# Editing a minibinder against octopus dynein light chain

The surface this binder covers on octopus dynein light chain includes the exposed edge of a β-sheet, a patch of aromatic and aliphatic side chains, and a neighbouring helix rich in charges. The 84-residue minibinder lays two strands against the target and drapes a loop toward that helix. All structures and effects on binding described here come from computation, not from laboratory measurement.

Target sequence: MAEPTEKKEAEQKAALPGYALVKYSDMVPEMKTETLELVIVACEKFVDNNELAARSIKEAMDKKFKGRWHVVVGEGFGFEITYELHKLLYLFFGGNLAILIWNM

Starting binder: GEKRTFRIPLEKPGLPPYIPADDDDDDDDDDVVILALIYYKTKDGKYFAYTLVRKGDELSSKKNPKEVTKEELERLKEEIRKRQ

Predicted structure:
Amino acid sequence: MAEPTEKKEAEQKAALPGYALVKYSDMVPEMKTETLELVIVACEKFVDNNELAARSIKEAMDKKFKGRWHVVVGEGFGFEITYELHKLLYLFFGGNLAILIWNM
Amino acid sequence: GEKRTFRIPLEKPGLPPYIPADDDDDDDDDDVVILALIYYKTKDGKYFAYTLVRKGDELSSKKNPKEVTKEELERLKEEIRKRQ
Repeated sequence: MAEPTEKKEAEQKAALPGYALVKYSDMVPEMKTETLELVIVACEKFVDNNELAARSIKEAMDKKFKGRWHVVVGEGFGFEITYELHKLLYLFFGGNLAILIWNM
Repeated sequence: GEKRTFRIPLEKPGLPPYIPADDDDDDDDDDVVILALIYYKTKDGKYFAYTLVRKGDELSSKKNPKEVTKEELERLKEEIRKRQ
């Protein structure tokens, strides 16, 4: 329930390199936290290699959580998806890199 | 489980996003349901679309995005929205 002030600070910090800004998620808190950790590790490990970052995230999600996960990593894409409730995370890493993760 | 929709329109041209493919699908069947549409525009003005589809009980996706016209892209958006 506490959200407005922390959102503003998170948006400012997300303009800095190496920070993640969650734009939308309906994941339960534990899943959201674990998924964010996977994303941050992958993006920091595979700087400038979106292919390896995306593969790493998908493999980790498929292993850690049940179901078939989908991942998109890039700059400047649009999308329309159908996803399973509580299985969506959309975030920006380092200000410019968009990451979309969902289950269906 | 319960399904939801989520969409973000394209704001500016960009580099191709990377989308790990599970399987390469060369099936030409018309009896498929589009569950996800990812799209982008290159600096030279071309549009590309990647789709995740369900055929019967299987999910599949194209390994590479397809070049589409702007009109084709709008039709794909309308098709997926009808199913949402």

The binder's first strand pairs with the target's Phe79, Ile81 and Tyr83, and its second with the target's Gly78, Glu80 and Thr82. Each step edits the running best, initially the starting binder, and is compared with it.

## Step 1: Pro20→Gly

Pro20→Gly leaves predicted affinity about the same. In the binder's loop, proline rests against the target's Ala54, Arg55, Lys58 and Val71. Glycine gives up those contacts but makes a backbone hydrogen bond to Val71, which may compensate. The starting design stays.

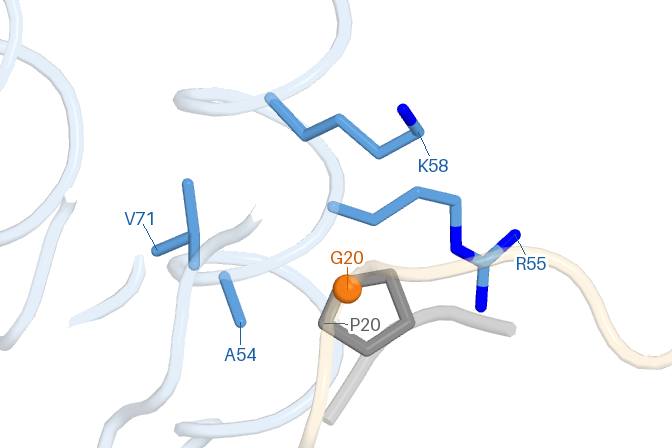
Pro20→Gly beside the target's Ala54, Arg55, Lys58 and Val71, with the old side chain gray, the new one orange and target residues blue. Here and below, any dashes link polar atoms that lie close in one sampled model; a bond that most other predictions lack is treated as absent in the text.

## Step 2: Glu2→Ile

Glu2→Ile is predicted to be tolerated, with no gain. Near the binder's N-terminus, both residues touch the target's Leu85 and hydrogen-bond to its backbone. A main-chain bond is available to either, which may be why a greasier side chain adds nothing.

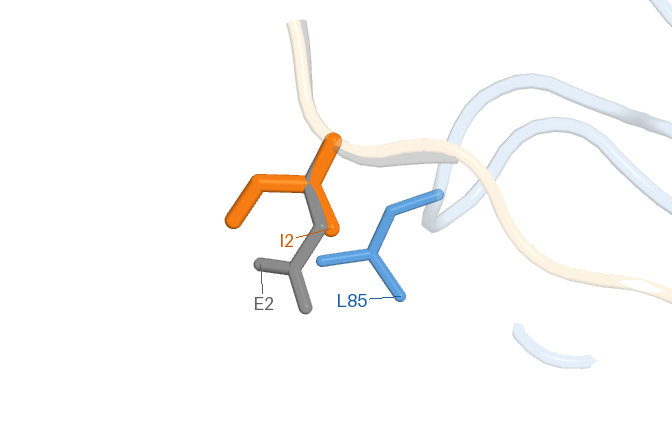
Glu2→Ile next to the target's Leu85.

## Step 3: Phe6→Trp + Leu59→Val

With Phe6→Trp + Leu59→Val, predicted affinity falls. Phe6, on the binder's first strand, nestles among the target's Tyr24, Phe79, Ile81, Tyr83, Leu88, Tyr90 and Leu100. Tryptophan loses side-chain contact with Ile81 and Leu100, and the binder's Ile8 parts from Tyr90, hinting at crowding. On the fourth strand, Val59 keeps a hydrogen bond to the target's Arg68 but no longer leans against it. Either edit could be responsible, and both are dropped.

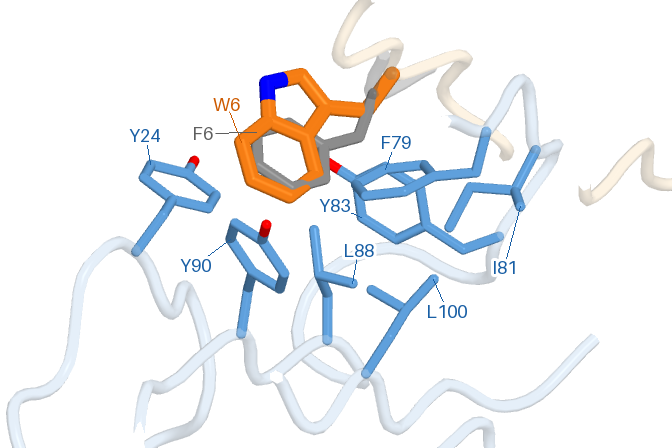
Phe6→Trp among the target's Tyr24, Phe79, Ile81, Tyr83, Leu88, Tyr90 and Leu100.

## Step 4: Phe6→Leu

Predicted affinity holds steady with Phe6→Leu. Leucine still reaches the target's Tyr24, Phe79 and Leu88 and keeps the backbone bond to Ile81, though it fills less of the pocket. An aromatic ring appears to be optional here. Without a gain, phenylalanine stays.

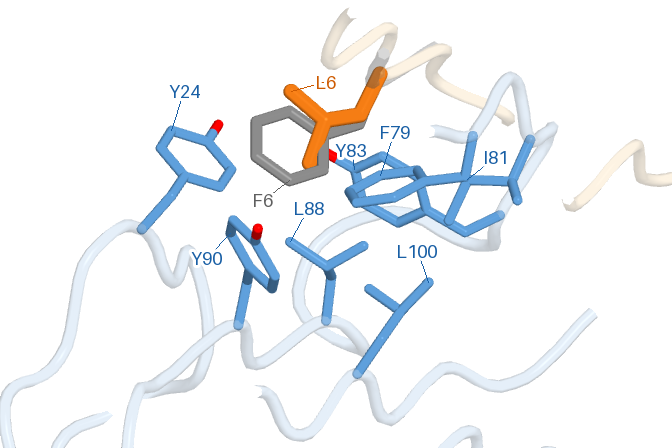
Phe6→Leu in the pocket lined by the target's Tyr24, Phe79, Leu88 and Tyr90.

## Step 5: Ile8→Val

Ile8→Val makes no real difference to predicted affinity. Both β-branched residues suit the binder's first strand, hydrogen-bond to the backbone of the target's Phe79, and touch Phe79 and Tyr90. Isoleucine's extra carbon seems dispensable.

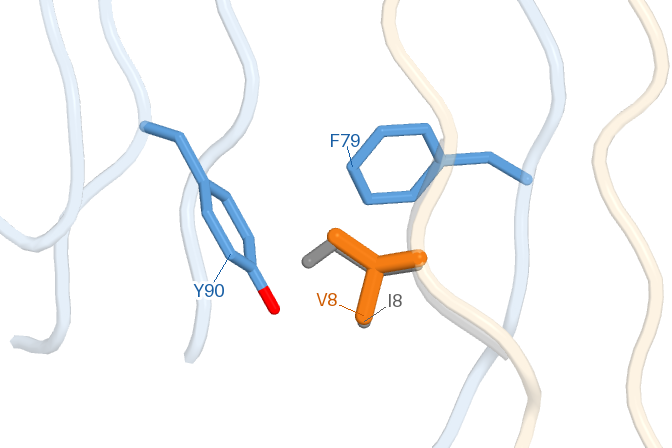
Ile8→Val against the target's Phe79 and Tyr90.

## Step 6: Pro20→Leu

After Pro20→Leu, predicted affinity is essentially unchanged. Of proline's partners on the target, leucine keeps only Lys58. Together with the glycine result, this suggests that little depends on a snug fit at this loop position.

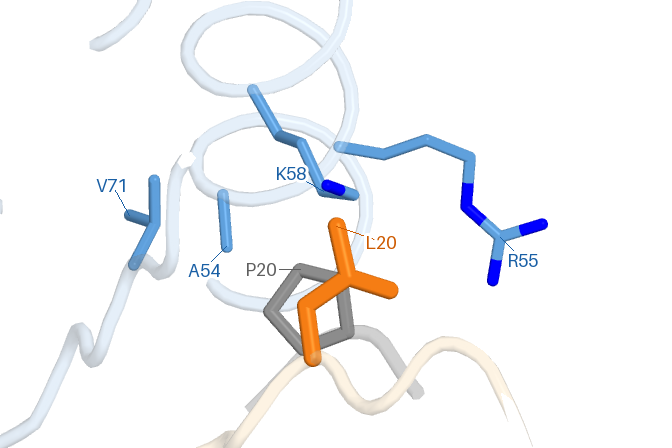
Pro20→Leu near the target's Ala54, Arg55, Lys58 and Val71.

## Step 7: Leu15→Ile

Leu15→Ile is predicted to be neutral. Leucine, in the binder's loop, only grazes the target's Glu75, whereas isoleucine settles against it and forms a backbone hydrogen bond. The closer fit brings no evident advantage and is not kept.

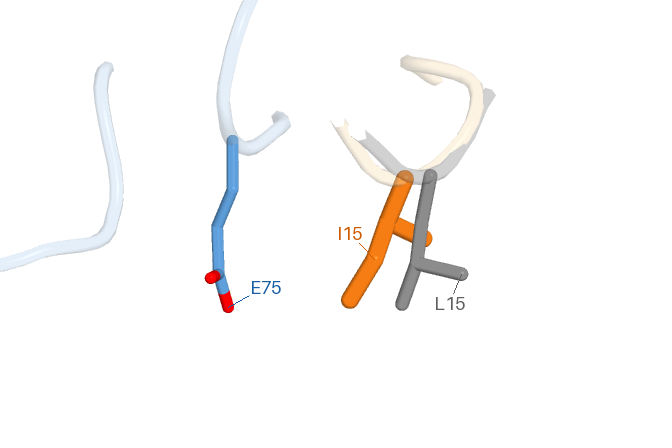
Leu15→Ile beside the target's Glu75.

## Step 8: Arg4→Gly + Thr5→Ser

Predicted affinity rises with Arg4→Gly + Thr5→Ser. Both sit on the binder's first strand. Glycine keeps the backbone bond to the target's Tyr83 but sheds arginine's contacts with Tyr83 and Leu85, while serine, like threonine, only skims the target.

Elsewhere, the binder's Lys3 gains a salt bridge to the target's Glu84, and its Leu37 meets the target's Glu80. That bridge also appears in steps 1, 2, 4 and 6 without benefit, so it is a weak explanation. Smaller residues may let the strand settle, but neither edit can be credited alone. This becomes the running best.

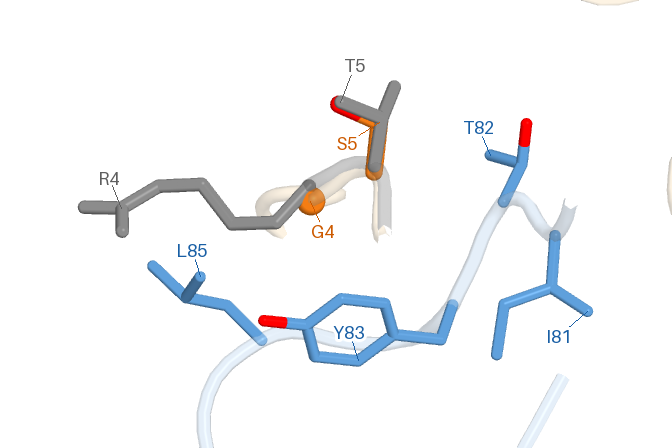
Arg4→Gly + Thr5→Ser along the target's Ile81, Thr82, Tyr83 and Leu85.

## Step 9: Phe6→Thr + Leu37→Met

The pair Phe6→Thr + Leu37→Met is predicted to be damaging. Small, polar threonine no longer reaches the target's Tyr24, Tyr90 or Leu100. On the binder's second strand, methionine keeps the backbone bond to the target's Glu80 but loses leucine's side-chain contact. An underfilled hydrophobic pocket is a plausible cause, though the edits are not separated. Neither is kept.

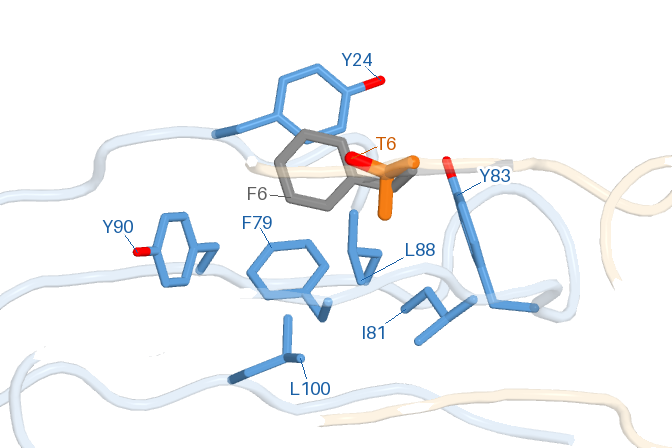
Phe6→Thr amid the target's Tyr24, Phe79, Ile81, Tyr83, Leu88, Tyr90 and Leu100.

## Step 10: Leu10→Val

With Leu10→Val, predicted affinity stays level. Leucine, just past the binder's first strand, touches the target's Phe77, while the shorter valine merely brushes Gly76 and Gly78. The binder's Pro17, Ile38 and Tyr40 also cover Phe77, perhaps making leucine redundant.

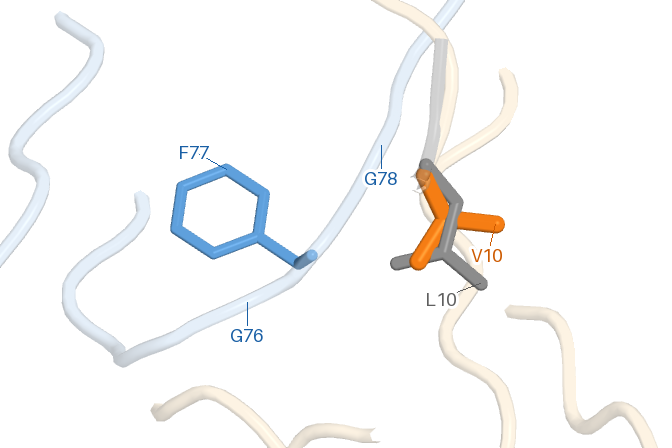
Leu10→Val by the target's Gly76, Phe77 and Gly78.

## Step 11: Gly4→Met + Ile38→Leu

Predicted affinity is lower for Gly4→Met + Ile38→Leu. Methionine restores contact with the target's Tyr83 and Leu85. On the second strand, leucine adds the target's Phe79 to isoleucine's partners, Val72 and Phe77. However, the binder's Lys3 leaves the target's Thr82, and its Asp22 loses a salt bridge to the target's Lys58. Extra bulk at position 4 or lost β-branching at 38 might shift the strands. Both edits are discarded.

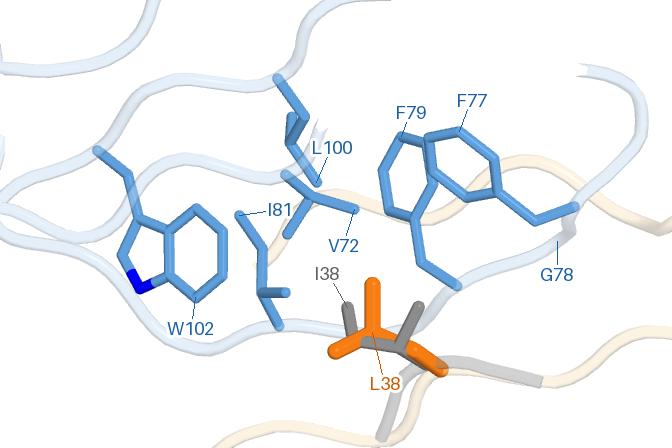
Ile38→Leu with the target's Val72, Phe77, Phe79 and surrounding residues.

## Step 12: Lys3→Leu

Lys3→Leu is predicted to be tolerated, but no better. Leucine preserves the first strand's contacts with the target's Thr82 and Met104 and forfeits the salt bridge to Glu84, further evidence that this bridge contributes little.

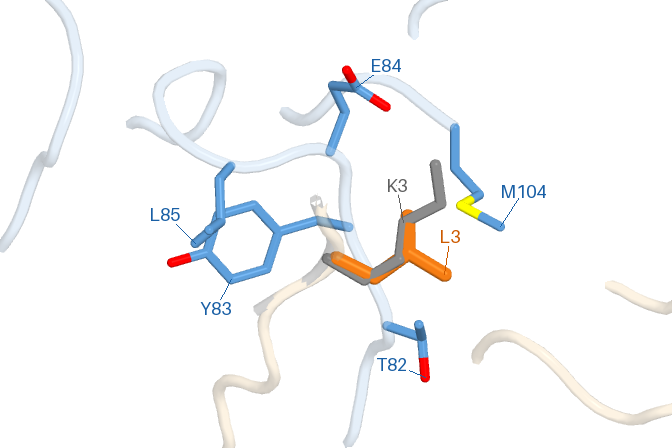
Lys3→Leu near the target's Thr82, Glu84 and Met104.

## Step 13: Ala36→Arg

Predicted affinity falls sharply with Ala36→Arg. Alanine, on the binder's second strand, tucks its methyl group against the target's Ile81 and Trp102. With arginine, no reliable bound arrangement emerges, so its contacts cannot be read. A long, charged side chain probably cannot fit this tight hydrophobic spot. Alanine stays.

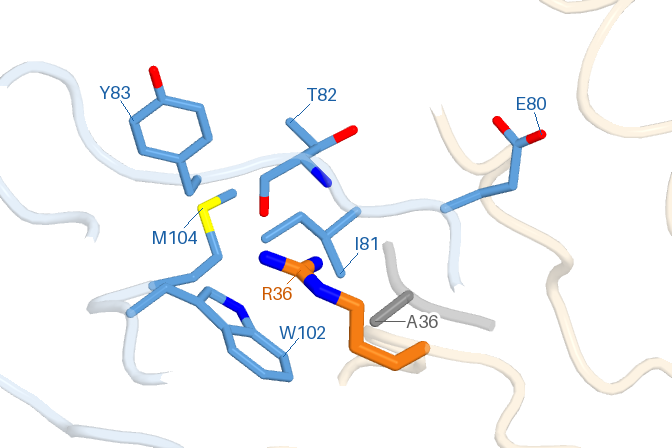
Ala36→Arg, laid onto the earlier design's pose, near the target's Ile81 and Trp102.

## Step 14: Lys77→Asn + Arg81→Lys

Lys77→Asn + Arg81→Lys lowers predicted affinity. From the binder's helix, Lys77 lies against the target's Glu80 and Arg81 forms a salt bridge with it. Neither replacement holds a lasting contact, even though Lys81 is still positive, and some binder loop contacts also lapse. Reach may matter as well as charge, although the two edits' shares are unknown. The pair is dropped.

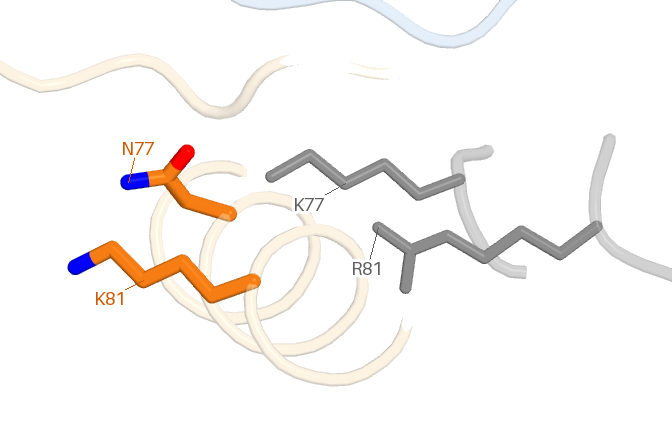
Lys77→Asn + Arg81→Lys, with the old binder laid onto the new pose and no target residue close enough to be drawn.

## Step 15: Ile19→Phe

With Ile19→Phe, predicted affinity is higher. Isoleucine, in the binder's loop, touches only the target's Val72, while phenylalanine also reaches Trp102. The loop adjusts: the binder's Leu15 meets the target's Glu75, while its Pro17 and Pro20 give up some contacts. The larger ring probably helps by covering more hydrophobic surface. This is the new running best.

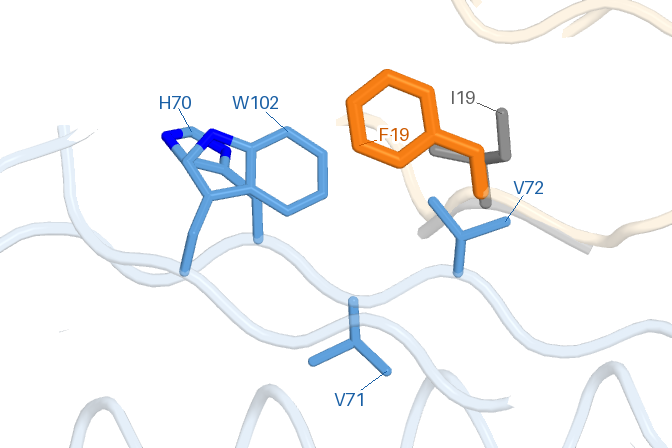
Ile19→Phe beside the target's His70, Val71, Val72 and Trp102.

## Step 16: Leu52→Lys

Leu52→Lys is predicted to be damaging. Both side chains reach from the binder's third strand to the target's His70, so the direct contact does not explain the result. The binder's Leu15 and Asp22 lose their partners, the target's Glu75 and Lys58. A charge may be unwelcome in this region near the target's Trp102. Leucine is retained.

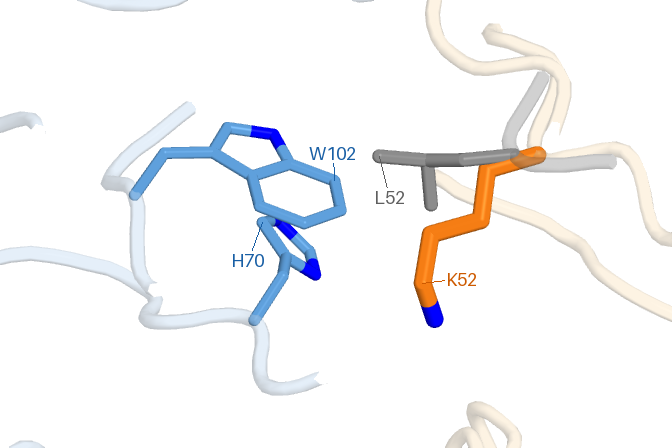
Leu52→Lys near the target's His70 and Trp102.

## Step 17: Phe6→Leu + Asp57→Glu

Predicted affinity hardly moves with Phe6→Leu + Asp57→Glu. As in step 4, leucine keeps the target's Tyr24, Phe79 and Leu88 within reach. Neither acid at position 57, in a binder loop, engages the target consistently. The running best is unchanged.

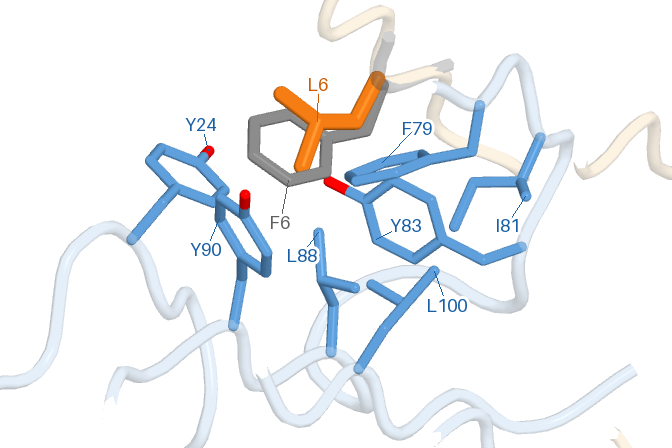
Phe6→Leu with the target's Tyr24, Phe79, Leu88 and the rest of the pocket.

## Step 18: Leu10→Tyr

Leu10→Tyr yields about the same predicted affinity. Tyrosine keeps contact with the target's Phe77 and adds Gly76, while the binder's Leu15 lets go of the target's Glu75. Since valine is also tolerated, position 10 seems fairly indifferent to size. The edit is not carried forward.

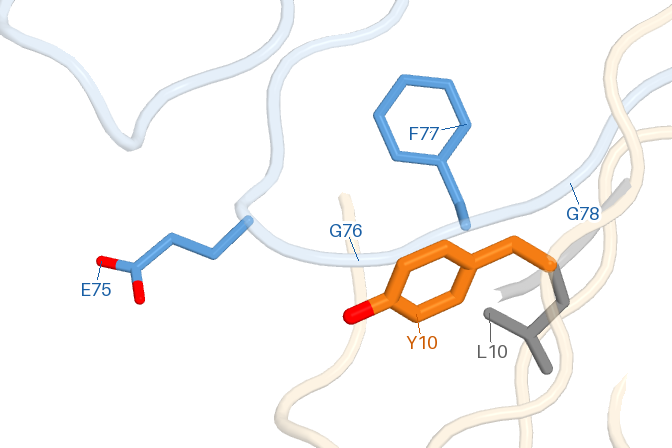
Leu10→Tyr alongside the target's Glu75, Gly76, Phe77 and Gly78.

## What this target wants from a binder

The best design overall comes from step 15 and carries Arg4→Gly + Thr5→Ser + Ile19→Phe. Its interface is modelled with confidence, and its predicted affinity is higher than the starting binder's.

Final binder: GEKGSFRIPLEKPGLPPYFPADDDDDDDDDDVVILALIYYKTKDGKYFAYTLVRKGDELSSKKNPKEVTKEELERLKEEIRKRQ

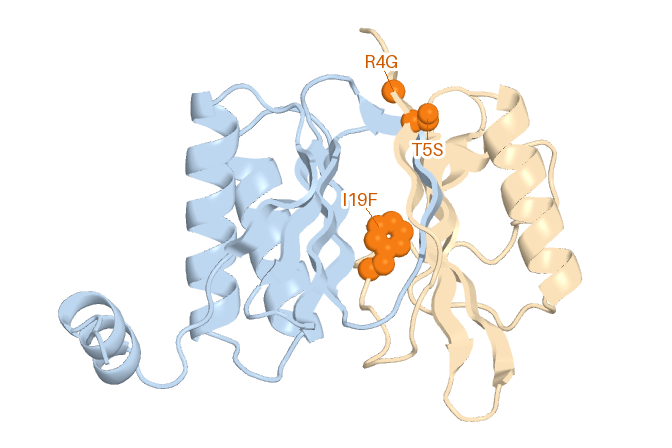
The whole final complex, with the target pale blue, the binder pale orange and side chains that differ from the start as orange spheres.

The predictions favor a binder whose strands pair with the target's backbone from Gly78 to Tyr83, supported by well-fitted hydrophobic side chains. Binder position 6 suits phenylalanine or leucine in the pocket around the target's Phe79 and Leu88, and position 8 takes isoleucine or valine. Phenylalanine at 19 spans the target's Val72 and Trp102, alanine fits the close quarters at 36, and leucine is preferred to lysine at 52. Glycine and serine are favored as a pair at 4 and 5, as are lysine and arginine at 77 and 81, facing the target's Glu80. Binder positions 2, 3, 10, 15 and 20 accept the alternatives tried.

Above all, the predictions argue against a long, charged residue at binder position 36. Tryptophan or threonine at 6, and methionine at 4 with leucine at 38, also deserve caution, though each is tested only in a paired edit. Extra contacts alone do not reliably raise predicted affinity, and the one gain traceable to a single edit comes from extending an aromatic ring to the target's Trp102.